Side-chain changes in a minibinder against a CoA pyrophosphatase

The target was CoA pyrophosphatase from Nitrososphaerota.

Target sequence: MEVDFIRDSLACPLDPVLDEPGWRPAAVLLLICGRIPHVIMTEKPQHMRVHAGEISFPGGKPESVDADLCETALREAREEIGYGADRRSVVGQLGAVHTMNSRFTILPFVAVQERIPSMRANAEVDAILCIPLEPLLKTLAADTRRGKGMFTLQYMNKTIWGASARILEQVSSRLAGHRAGMR

Starting minibinder: VEFSEEQQAAIEELKRLAREGEDITESELGLKVFQVLDNDAEVTEEQLEELIRILKEEAEEAEDPGEKRRFEVAAENIEWYLMGVKLFNQ

Every structure and every effect on binding described here came from computation, not from an experiment.

1. G84R was predicted to bind far worse than the starting design, which remained the reference. Gly84, in the binder's fourth helix, had only grazed the target's Ile36, Pro132 and Pro135. With arginine there, the binder could not be placed reliably on the target. Glycine has no side chain, so its likely value was in letting the helix lie close to this surface, with no room left for a long, charged residue.

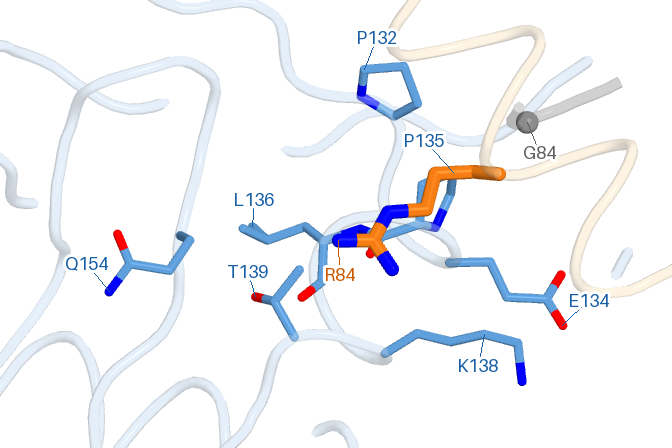
G84R laid onto the reference pose, with the old residue in gray, the new one in orange and target residues, including Pro132, Glu134 and Pro135, in blue. Each close-up shows one of several predicted models, with close polar atoms joined by dashes; the text counts only contacts that most of the models share.

2. F88Y left predicted affinity about the same. Near the end of the fourth helix, both rings rested against the target's Met1, Glu2 and Ile36, suggesting that the added hydroxyl was neither useful nor in the way. A hydrogen bond from the backbone of binder Asp38 to target Arg35 disappeared at no evident cost. Phe88 stayed.

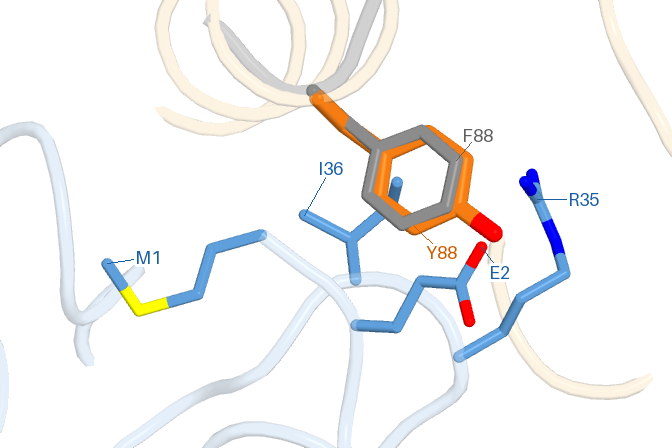
F88Y beside target Met1, Glu2, Arg35 and Ile36.

3. With Y81W, predicted affinity decreased. Tyr81, in the binder's fourth helix, had packed against target Ile36 and His38, whereas tryptophan only brushed those residues and Pro132. In the second helix, binder Leu31 traded target Cys130 for Ile128, and binder Phe34 and Gln35 lost their packing on target Pro132 and Ile116, respectively. The double ring probably fitted this patch less well, and it was not kept.

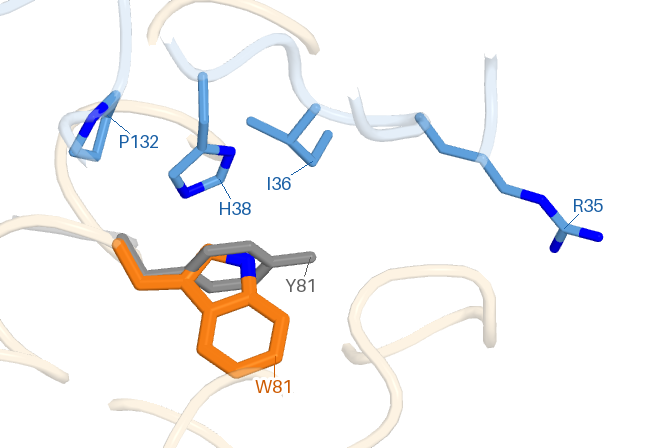
Y81W with target Arg35, Ile36, His38 and Pro132.

4. The L31E variant was predicted to bind much worse and was dropped. Leu31, in the binder's second helix, had lain against the target's Met119 and Cys130, two largely nonpolar, sulfur-containing side chains. The glutamate version had no dependable bound structure. A plausible reason is that its carboxylate would have to shed water on this patch without a positive partner to compensate.

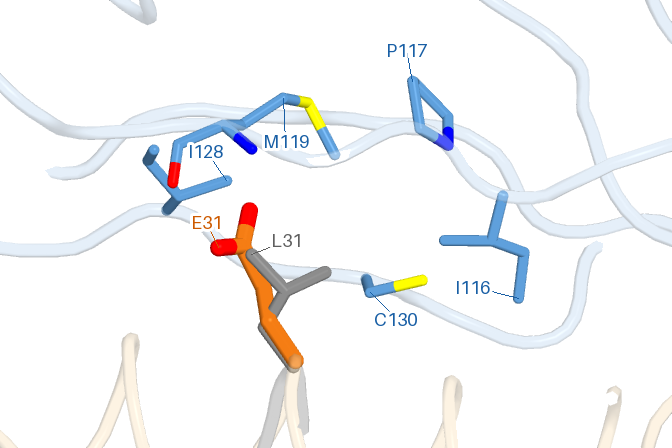
L31E laid onto the reference pose, near target Ile116, Met119, Ile128 and Cys130.

5. E76Q made no appreciable difference to predicted affinity. Glutamate and glutamine at this fourth-helix position both leaned on target Met156. The two have nearly the same shape but differ in charge, so the contact apparently did not depend on the negative charge. The reference kept Glu76.

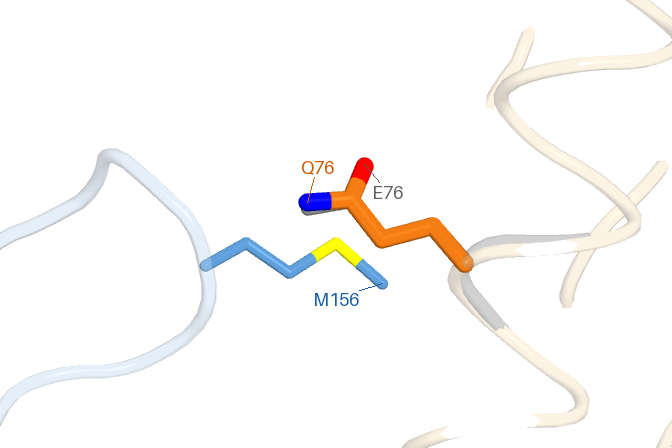
E76Q next to target Met156.

6. Predicted affinity held roughly steady with N77T. Asn77, in the binder's fourth helix, had made glancing contact with target Tyr155 and Met156, and threonine skimmed only Met156. Elsewhere, binder Leu31 exchanged target Met119 and Cys130 for Ile128, and binder Gln35 stopped packing on target Ile116. The leucine thus seemed able to use different nonpolar partners. The substitution was not carried forward.

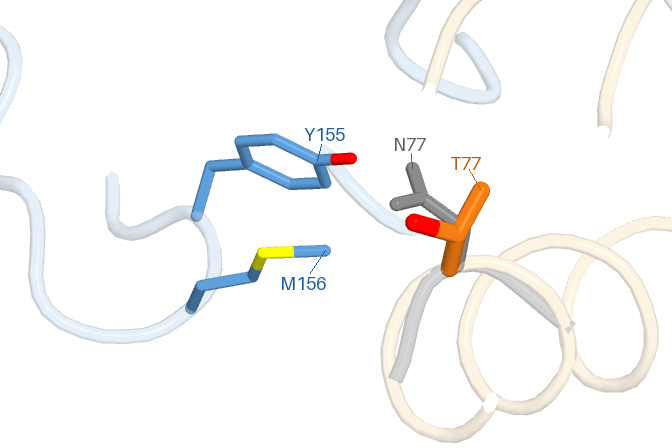
N77T near target Tyr155 and Met156.

7. S27G was predicted to bind about as well as the reference. Ser27, in the binder's second helix, had packed against target Ala127 and hydrogen-bonded to the backbone of target Ile128, while glycine hardly reached either. Binder Asp38 also lost its backbone bond to target Arg35, but binder Asn77 gained a hydrogen bond to target Tyr155 and contact with Met156. Either these changes balanced or the serine contributed little. Ser27 was retained.

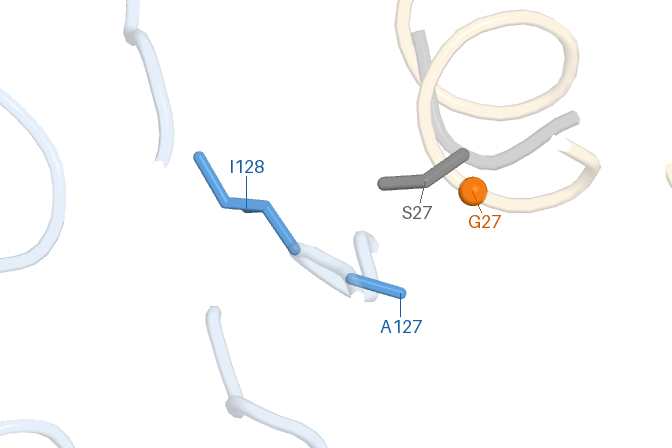
S27G alongside target Ala127 and Ile128.

8. G84E caused a large decrease in predicted affinity. Where the binder's glycine had lightly touched target Ile36, Pro132 and Pro135, glutamate pressed on Pro132, and the backbone of binder Asn39 lost its hydrogen bond to target Arg115. Both a positive and a negative side chain had now fared badly here, which pointed to bulk or to burying a charge of either sign. Glycine stayed.

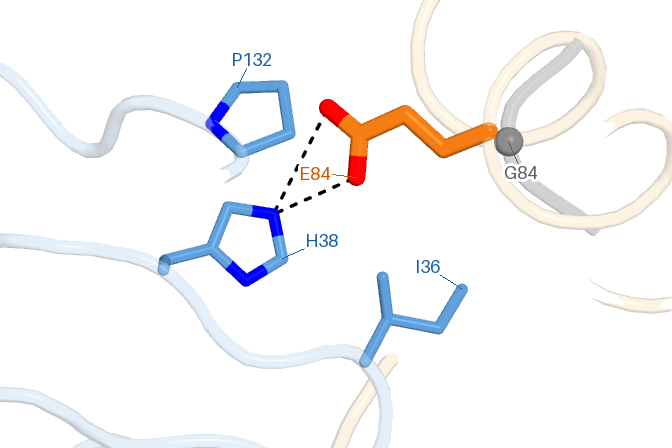
G84E with the reference binder laid onto the new pose, near target Ile36, His38 and Pro132.

9. For F88L, predicted binding was essentially unchanged. Leucine covered the same target residues as phenylalanine had: Met1, Glu2 and Ile36. Together with the tyrosine variant, this suggested that a sizeable hydrophobic side chain was enough at this end of the fourth helix, aromatic or not. The reference again kept Phe88.

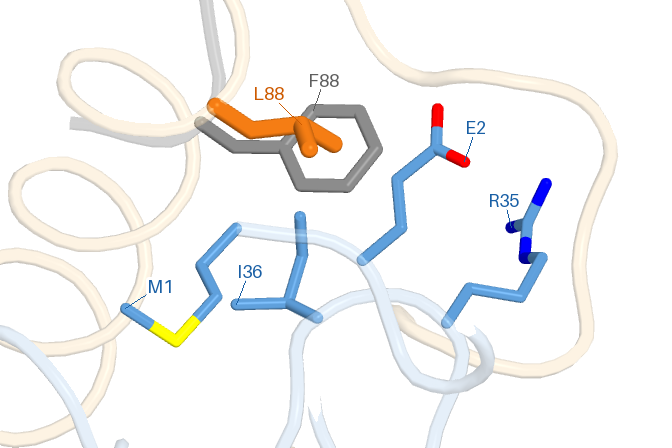
F88L with target Met1, Glu2, Arg35 and Ile36.

10. Predicted affinity decreased sharply with V85E, which was discarded. Val85, in the binder's fourth helix, had sat against target Ile36. Glutamate instead formed a salt bridge with target Arg35, and binder Tyr81 gained a hydrogen bond to that arginine. Meanwhile, binder Asp38 lost its backbone bond to Arg35, and binder Asn39 lost hydrogen bonds to target Arg115 and Ile116. The new charge pair apparently could not repay the loss of nonpolar cover on Ile36 and the disturbance along the second helix.

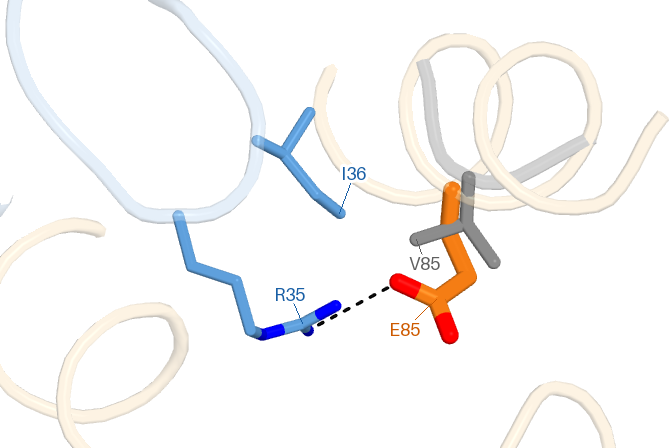
V85E beside target Arg35 and Ile36.

11. K68R had no clear effect on predicted affinity and was not adopted. Neither lysine nor arginine at this fourth-helix position made lasting contact with the target. Exchanging one long, positive side chain for another away from the interface presumably left the binding surface much as it was.

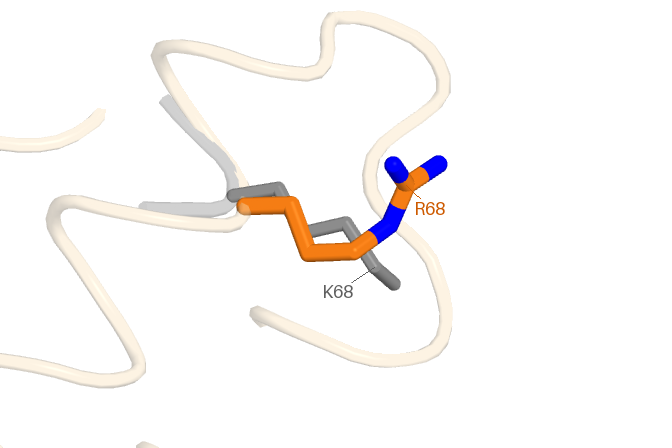
K68R, with no target residue close enough to be drawn.

12. I24L was predicted to bind better and became the new reference. The position lies in a binder loop ahead of the second helix, and neither residue there touched the target consistently. The only contact change was the loss of the hydrogen bond from binder Ser27 to the backbone of target Ile128, so the contacts did not explain the gain. Leucine branches farther from the backbone than isoleucine and may have suited the binder's own packing.

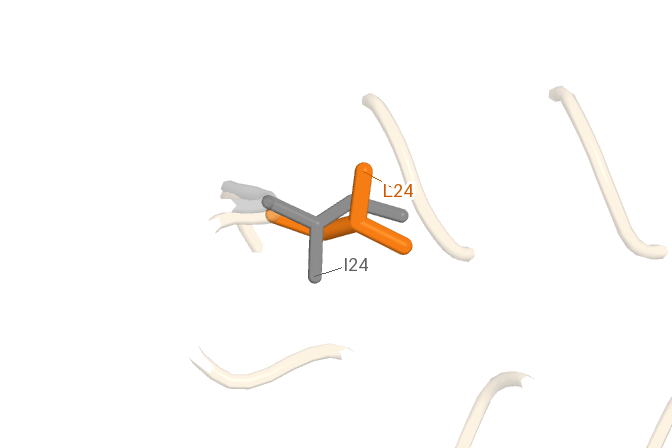
I24L in its binder loop, with no target residue near enough to show.

13. Adding V43F increased predicted affinity, and the reference now carried I24L+V43F. Like valine before it, phenylalanine in this binder loop made no persistent contact with the target. Its neighbor Glu42, however, began to pack against target Arg35 and formed a salt bridge with it. The larger side chain may have settled the loop so that the glutamate faced the arginine. Unlike the bridge made by V85E, this one cost no existing contact.

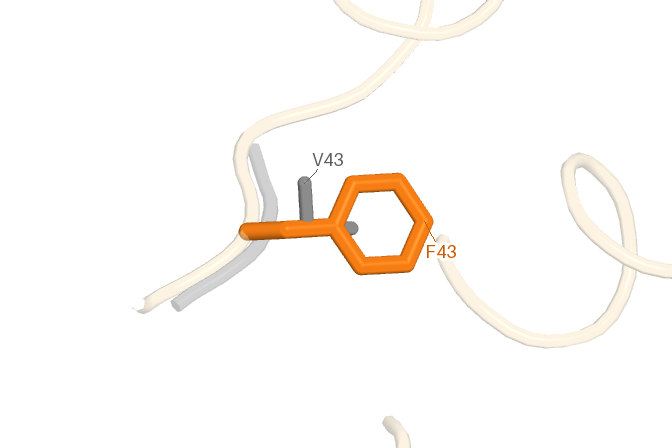
V43F in its binder loop, too far from the target for any target residue to appear.

14. Y81L was predicted to bind worse than the updated reference. Leucine preserved the contact with target Ile36 but not the one with His38, and binder Asp38 lost its backbone bond to target Arg35. That bond had also vanished in neutral variants, making His38 the likelier explanation. With both a larger and a smaller replacement doing worse, tyrosine seemed well shaped to span the two target residues, and it stayed.

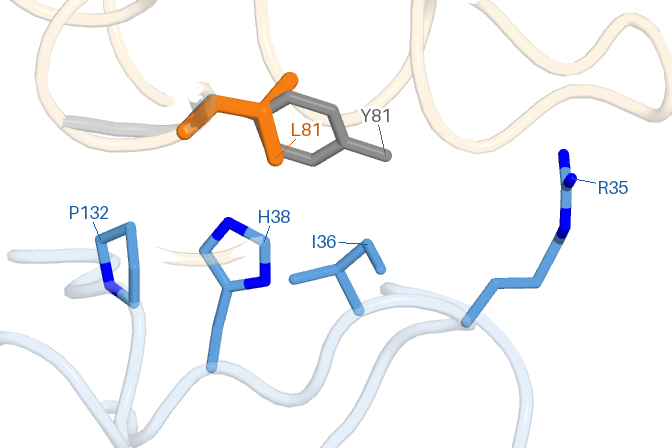
Y81L among target Arg35, Ile36, His38 and Pro132.

15. With V36I, predicted affinity stayed about level. This position is in the binder's second helix, close in sequence to several interface residues, yet neither valine nor isoleucine engaged the target steadily. The extra carbon was apparently accommodated without benefit, and Val36 remained.

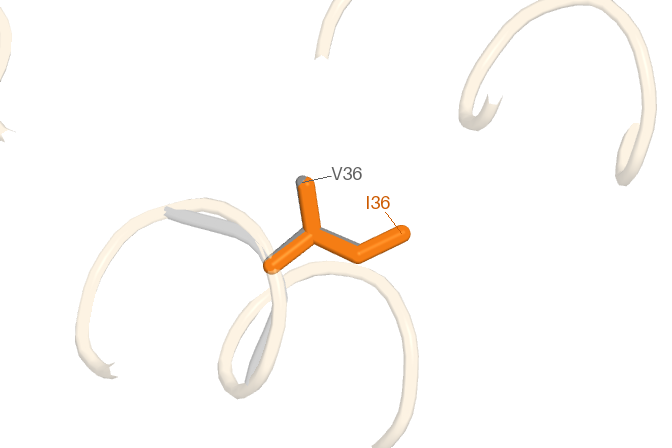
V36I, with no target residue within drawing range.

16. The G84V variant was predicted to bind far worse and was set aside. Glycine in this reference had just skimmed target Ile36 and Pro135, whereas valine packed against Pro135. Binder Glu42 lost its packing and salt bridge with target Arg35, and binder Asp38 lost its backbone bond to it. New salt bridges, from binder Asp38 to target Arg115 and from binder Asp40 to target Arg35, did not compensate. Since valine is uncharged, lack of space was the simplest explanation for all three substitutions at this position.

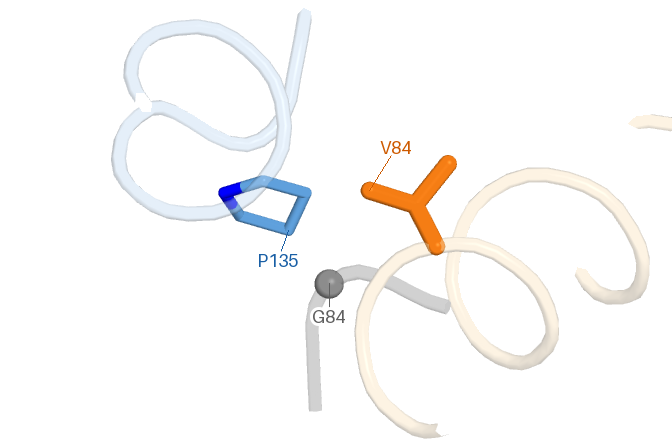
G84V with the reference binder laid onto the new pose, beside target Pro135.

17. Predicted affinity increased with F34V, which joined I24L+V43F in the reference. Phe34, in the binder's second helix, had contacted target His38, Cys130 and Pro132, while valine reached only His38. No new contact accounted for the improvement. One possibility is that the ring had been crowded, and that a compact nonpolar side chain let the surrounding interface sit more comfortably.

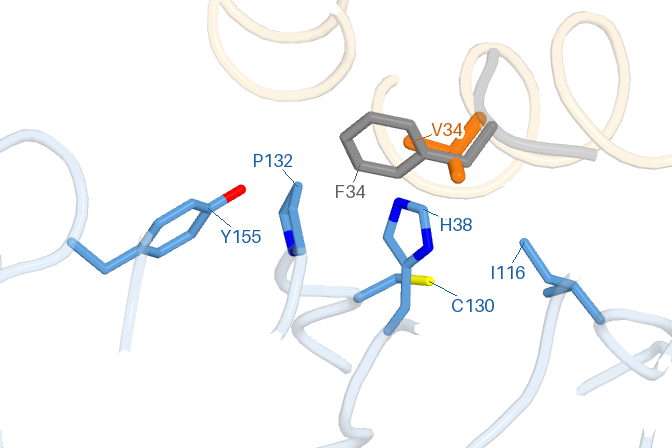
F34V with target His38, Ile116, Cys130, Pro132 and Tyr155.

18. Q35D produced little change in predicted affinity and was not kept. Gln35, in the binder's second helix, had rested on target Ile116 and hydrogen-bonded to the backbone of target Pro117. The shorter aspartate scarcely reached Ile116. Binder Asn39 also lost its packing on target Arg115 and its bond to the Ile116 backbone, while binder Leu31 swapped target Met119 for Ile128. The contacts did not reveal why these losses cost so little.

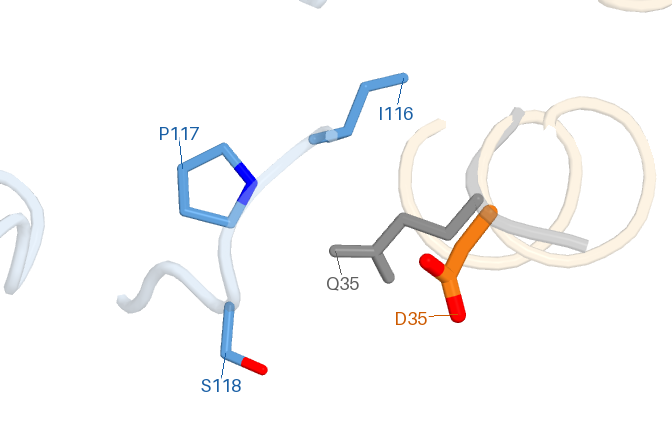
Q35D near target Ile116, Pro117 and Ser118.

The best design overall carried I24L+F34V+V43F. It was predicted to bind far better than the starting design, and its interface was modeled with confidence.

Final sequence: VEFSEEQQAAIEELKRLAREGEDLTESELGLKVVQVLDNDAEFTEEQLEELIRILKEEAEEAEDPGEKRRFEVAAENIEWYLMGVKLFNQ

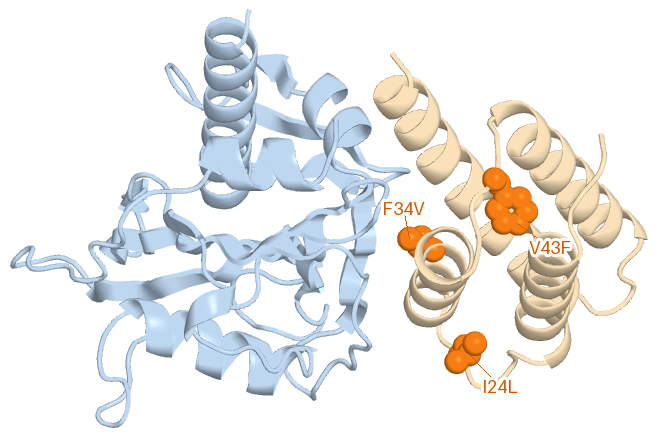
The whole final complex, with the target in pale blue, the binder in pale orange and the side chains of I24L+F34V+V43F as orange spheres.

For this target, the predictions favored a closely fitted, largely nonpolar face built from the binder's second and fourth helices. On the fourth, they favored glycine at 84 beside target Pro135, tyrosine at 81 across target Ile36 and His38, and nonpolar valine at 85 against Ile36. Binder position 88 accepted phenylalanine, tyrosine or leucine. Binder Trp80, Met83 and Leu87 covered the area around target Pro135, although they were never varied.

On the second helix, the predictions favored leucine at 31 against target Met119 and Cys130, and valine over phenylalanine at 34 against target His38. Binder Asp38, Asn39 and loop residue Glu42, also never varied, supplied polar contacts around target Arg35 and Ile116. Binder positions 27, 35, 76 and 77 each tolerated the one replacement tried. Leucine at 24 and phenylalanine at 43 were preferred in the loops, probably for indirect reasons.

The changes to avoid, by these predictions, were added bulk at binder position 84, a negative charge at 31 or 85, and replacements for Tyr81 that loosened its contact with target His38. An added salt bridge accompanied higher predicted affinity only when the existing packing was preserved.